The binder covered a largely helical surface of its target, a DNA-binding transcriptional regulator of the ArsR family from Pseudomonadota. This surface ran from a tryptophan, through a cluster of acidic and basic side chains, to a hydrophobic patch at the end of the chain.

Target sequence: MQRNWDCIRAILLAIEGLGNTQSHLEASAVDGYDSETVSYHIRMLIEAGLVEGKCIQGISGPVICHASRLTWEGHEFLDKIRSNSVWNKVKGIAREKGLSMSFDVIKMAAVHVISSLLG

Starting minibinder, 69 residues: HPPARLTRDERREHLRAMTDFAGSIIDLQEETRRRHGDGDEEAQARLAREIERRQRAFKAEYADELAAL

Binder helix 1 spanned the site from target W72 to L118, while helix 2 met target L117 and L118. All structures and binding outcomes described here were computed, and none was measured. Each round made one or more edits to the running best, initially the starting design.

## Round 1: I26T

I26T in the binder was predicted to weaken binding to the target and was not kept. On helix 1, I26 had rested against target S85, V86, K89 and L117, whereas the variant could not be placed reliably. Threonine is also branched but is smaller and carries a hydroxyl, which probably suited this partly hydrophobic site less well.

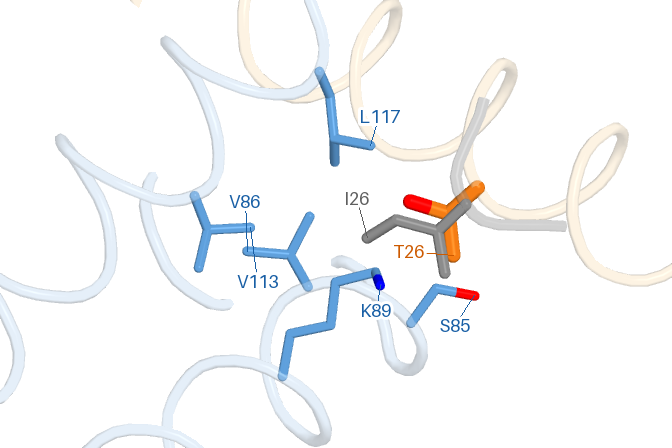
I26T beside target S85, V86, K89 and L117, with the old side chain gray, the new one orange and target residues blue. Only one of the repeated predictions is pictured each time, with dashes for its possible hydrogen bonds; the discussion ignores those that don't recur across predictions.

## Round 2: T19V, Q55M, F58W

Per the model, binding after T19V, Q55M and F58W moved downward relative to the running best, and the pose became uncertain. Binder T19 (helix 1) and Q55 (helix 2) had hydrogen-bonded to the target backbone at D79 and L117, respectively, and F58 (helix 2) had touched target L118. Two polar groups were removed and a ring enlarged at once, so no single cause could be assigned.

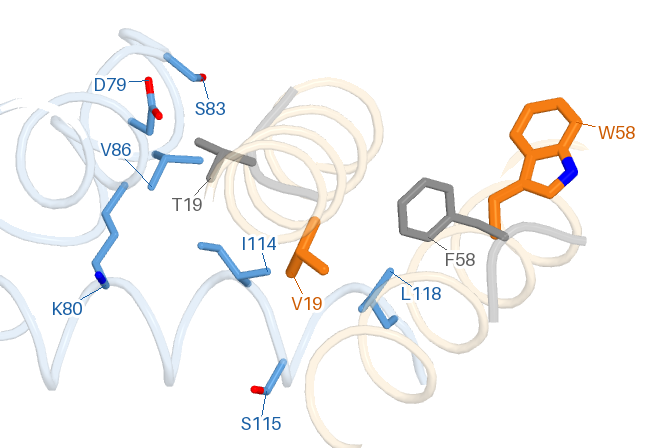
T19V and F58W, laid onto the earlier design's pose, near target D79, K80, I114 and L118.

## Round 3: G23W

In the G23W variant, the modelled association with the target was weaker than in the running best. G23, on helix 1, had only grazed target S83, S85 and V86. The gap may have been too narrow for an indole ring, although no dependable pose was available to confirm this.

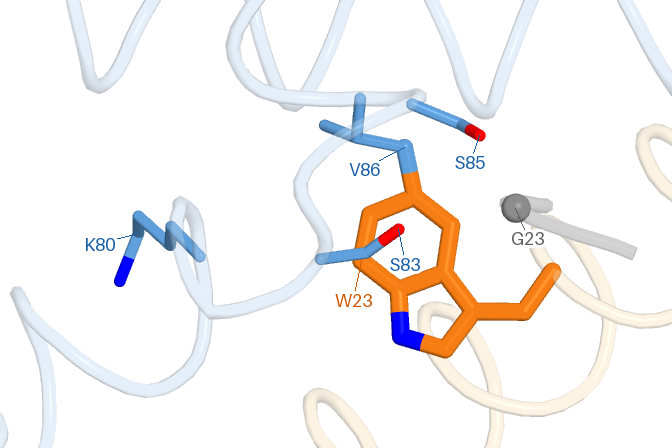
G23W near target K80, S83, S85 and V86.

## Round 4: D9E, I26M, K59F

The D9E, I26M, K59F variant was predicted to engage the target less strongly than the running best did, and its placement was unresolved. Binder D9 (helix 1) had lain against target W72, and K59 (helix 2) had brushed target L118 and G119. Flexible methionine may have fitted the I26 site poorly, but its effect was not isolated.

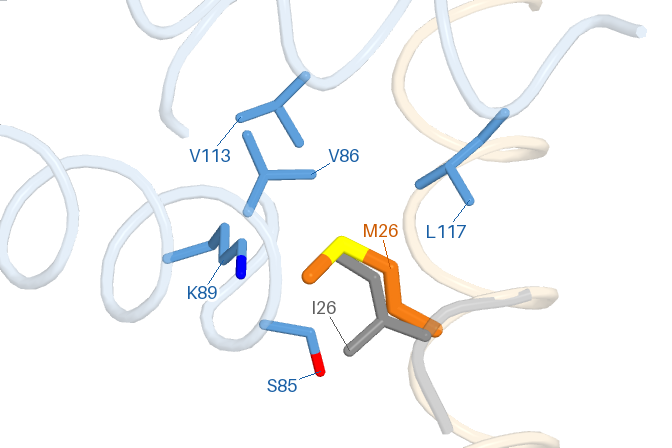
I26M among target S85, V86, K89 and L117.

## Round 5: H14F

Against the target, the H14F variant performed better in the model than the running best, and replaced it. Neither side chain at this helix 1 position made steady target contact, so direct contacts did not explain the gain. The helix may have settled differently: binder R11, M18 and F21 gained packing on target E76, I114 and L117, respectively, while binder L15 and A22 lost some.

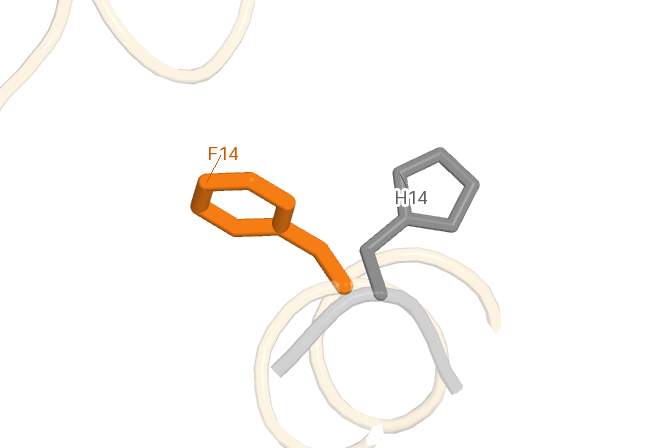
H14F, with no target residue close enough to be drawn.

## Round 6: R8Q

R8Q in the binder greatly strengthened predicted binding and was carried forward. Both side chains, early in helix 1, lay against target W72. Binder L15 regained target D79 and K80, M18 moved from target I114 to L118, and the new packing by R11 and F21 disappeared. A shorter, neutral side chain may have let this arginine-rich helix sit better, though the contacts did not account for so large a gain.

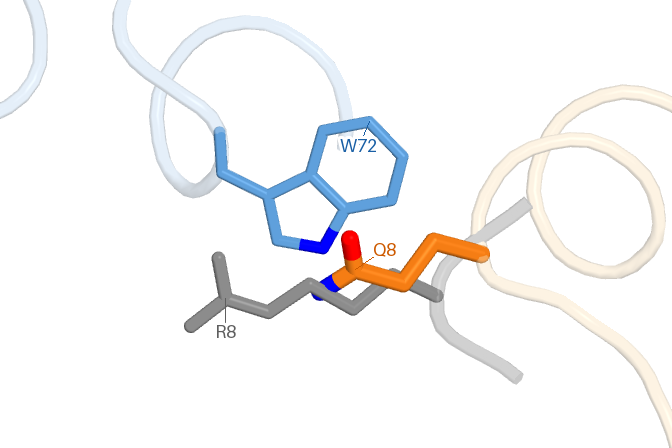
R8Q beside target W72.

## Round 7: Q8R, D9E, K59F

Computed binding after Q8R, D9E and K59F fell far below that of the running best. Binder R8 and E9 both met target W72, and position 59 traded a hydrogen bond to the target G119 backbone for contact with L118. Given round 6, restoring arginine probably contributed, but the other edits could also have mattered.

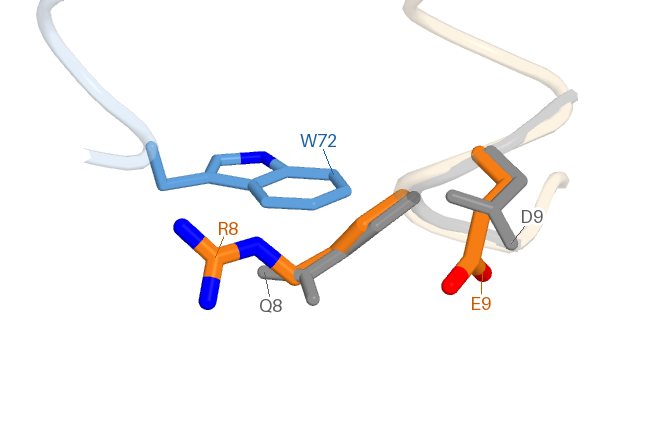
Q8R and D9E beside target W72.

## Round 8: R12W, I25K, Q55M

With R12W, I25K and Q55M, predicted binding was far weaker than in the running best, and no reliable pose emerged. R12, on helix 1, had formed salt bridges with target E16 and D79 and a hydrogen bond with H75, a network tryptophan could not reproduce. I25K, on the same helix, put a charge where isoleucine had touched target L117, and Q55M removed the amide that had bonded to that residue's backbone. Any of these could have been costly.

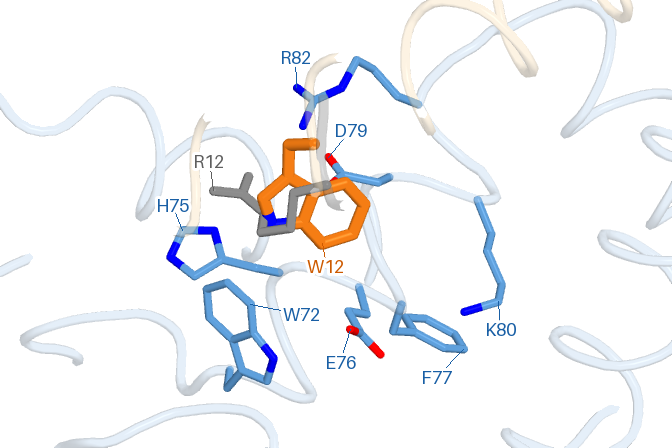
R12W, laid onto the earlier design's pose, near target W72, H75, D79 and R82.

## Round 9: M18R, T19V, Q55R

The M18R, T19V, Q55R variant engaged the target more strongly in the model than the running best did, and all three edits were kept. On helix 1, R18 maintained contact with target L118, while V19 gave up the hydrogen bond to target D79 and nestled against K80, S83 and I114. R55 bonded to the target backbone at S116 as well as L117, and binder K59 gained a bond to the target L118 backbone.

Arginine suits the exposed carbonyls at a helix end, which may explain part of the gain, although no edit was tested alone. T19V had also appeared in round 2, so membership of a losing combination did not rule an edit out.

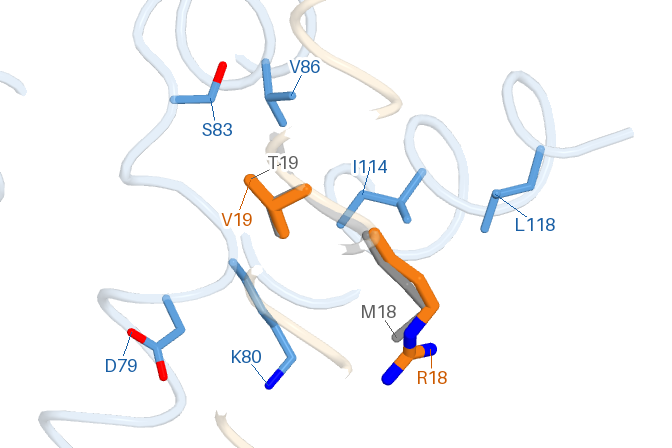
T19V and M18R near target K80, S83, I114 and L118.

## Round 10: I26Y

The I26Y variant was predicted to perform far worse than the running best. Tyrosine kept target K89 and L117 and reached V113, but lost S85 and V86. The distant salt bridge from binder R12 to target E16 also disappeared, suggesting that the bulky ring displaced the helix.

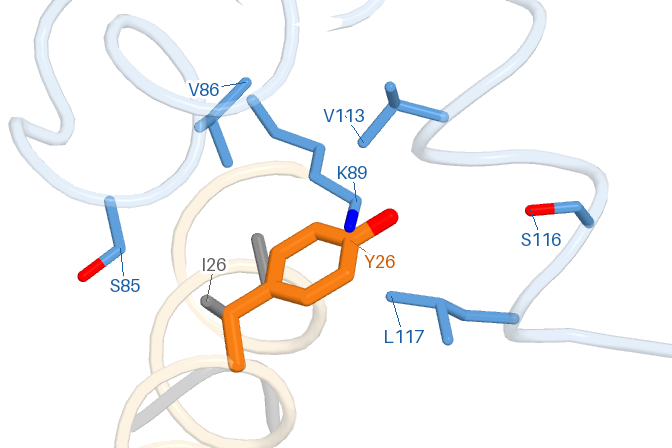
I26Y among target S85, V86, K89, V113 and L117.

## Round 11: R55K

R55K in the binder weakened modelled binding. Lysine still touched target L118 but made neither backbone bond to S116 and L117, and binder K59 lost its own bonds to the target backbone. Because the charge was unchanged, the reach and multiple hydrogen-bond donors of arginine seemed to be what mattered.

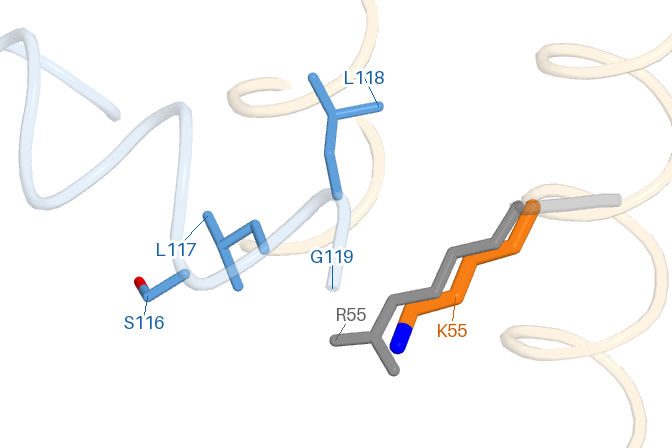
R55K beside target S116, L117, L118 and G119.

## Round 12: L15R

Per the model, binding after L15R moved sharply downward from the running best. On helix 1, leucine's packing against target D79 and K80 gave way to a salt bridge with D79, and binder K59 lost its backbone bonds. The new ion pair apparently could not replace a snug fit against the carbon portions of those charged target residues.

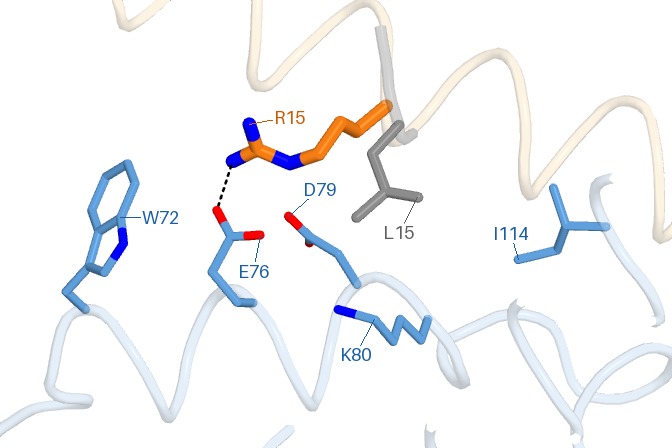
L15R near target E76, D79 and K80.

## Round 13: I26S

In the I26S variant, computed binding was much weaker than in the running best. Serine retained target L117 but no longer reached S85, V86 or K89. As with threonine, a small polar side chain probably left the site underfilled.

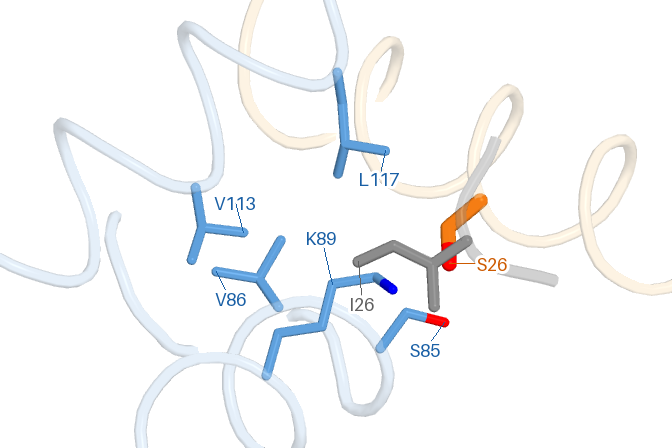
I26S among target S85, V86, K89 and L117.

## Round 14: R12N, V19A, I26V

The R12N, V19A, I26V variant was expected to engage the target far less strongly than the running best did. N12 touched only target W72, losing the salt bridges and the H75 bond. A19 met target D79 instead of K80, S83 and I114, and V26 lost target V86. All three side chains had been shortened, and their costs could not be separated.

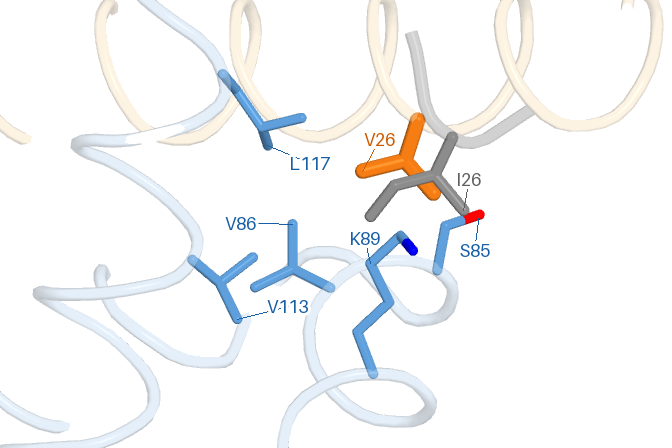
I26V among target S85, V86, K89 and L117.

## Round 15: F21N, A22G, F58M

In the model, the F21N, A22G, F58M variant performed far worse than the running best and had no well-defined pose. Binder F21 (helix 1) and F58 had both contacted target L118, while A22 (helix 1) had met target I114 and L117. Together the edits probably thinned the cover over this hydrophobic patch, and glycine may also have loosened the helix.

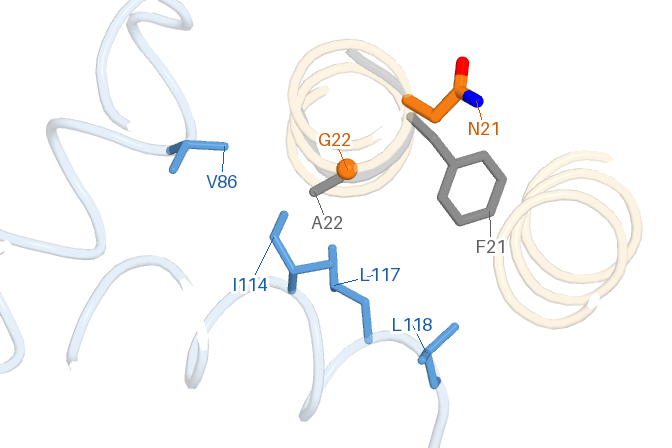
A22G and F21N near target V86, I114, L117 and L118.

## Round 16: L15H

L15H in the binder was predicted to weaken binding greatly. Unlike leucine, which had leaned on target D79 and K80, histidine made no lasting contact. Together with L15R, this suggested a need for nonpolar packing here despite the charged surroundings.

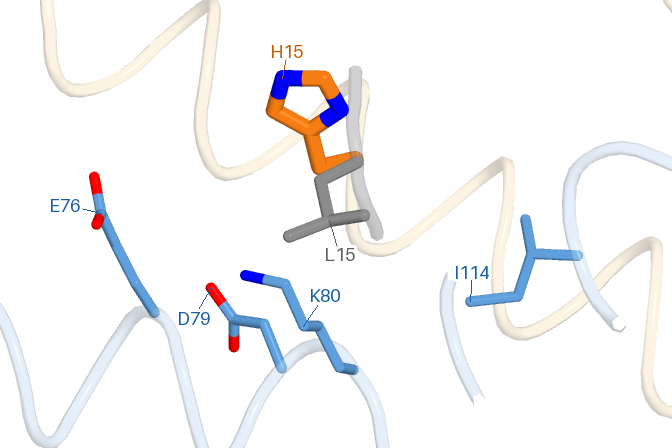
L15H near target E76, D79, K80 and I114.

## Round 17: F58H

Modelled binding after F58H declined relative to the running best. Histidine still touched target L118, but binder K59 lost its bond to that residue's backbone. The smaller, more polar ring was presumably a poorer partner for leucine.

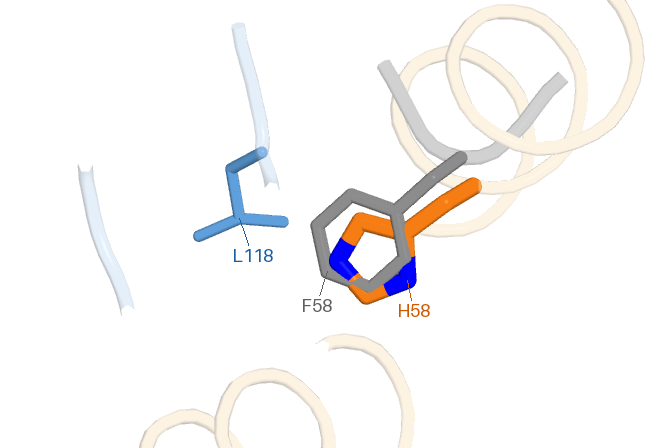
F58H beside target L118.

## Round 18: F21L

In the F21L variant, the predicted hold on the target was weaker than in the running best. Leucine preserved contact with target L118, yet binder R55 lost its bond to target S116, and K59 its bonds to target L118 and G119. The larger phenyl ring may have helped position the target's chain end against helix 2.

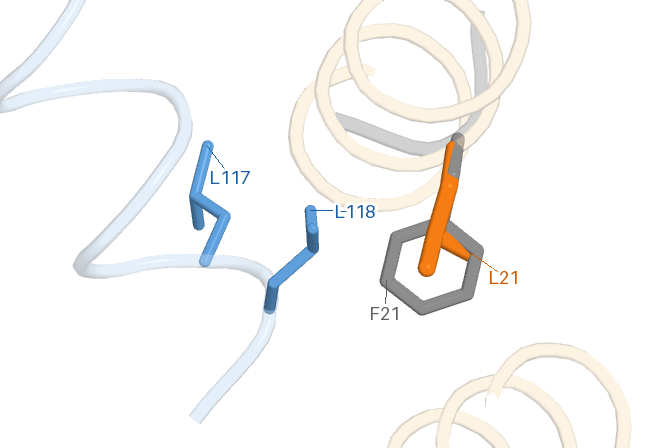
F21L beside target L117 and L118.

## The resulting design

The best design overall came from round 9 and carried R8Q, H14F, M18R, T19V and Q55R. It was predicted to bind far better than the starting design, with a confidently modelled interface.

Final sequence: HPPARLTQDERREFLRARVDFAGSIIDLQEETRRRHGDGDEEAQARLAREIERRRRAFKAEYADELAAL

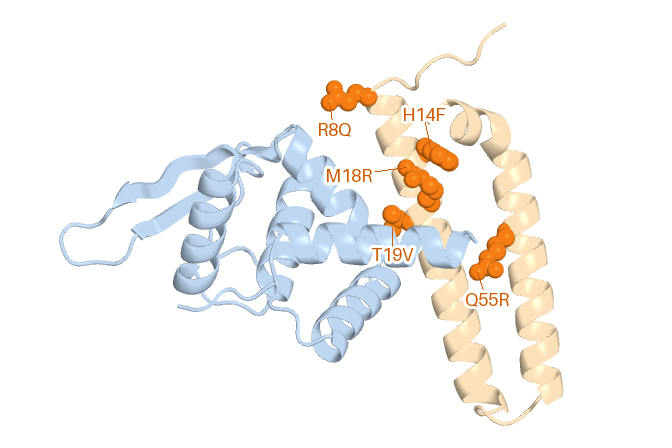
The whole final complex, with the target pale blue, the binder pale orange and side chains that differ from the start as orange spheres.

Along the charged part of the site, the predictions favored neutral glutamine over arginine at binder position 8, beside target W72, and leucine over arginine or histidine at 15. The best design retained R12 and R16 opposite target E16 and D79, although R12 was edited only in combinations and R16 never. Further along helix 1, the predictions favored glycine over tryptophan at 23 and a medium-sized, branched hydrophobic residue, isoleucine, at 26. Binder F14 helped without steady contact, and R18 and V19 were supported only together with R55.

At the target's chain end, the predictions favored hydrophobic cover for L117 and L118, particularly binder F21 and F58, with R55 and K59 donating hydrogen bonds to the exposed backbone. They argued against small polar or bulky residues at binder position 26, smaller replacements for the phenylalanines at 21 and 58, and lysine as a substitute for arginine at 55.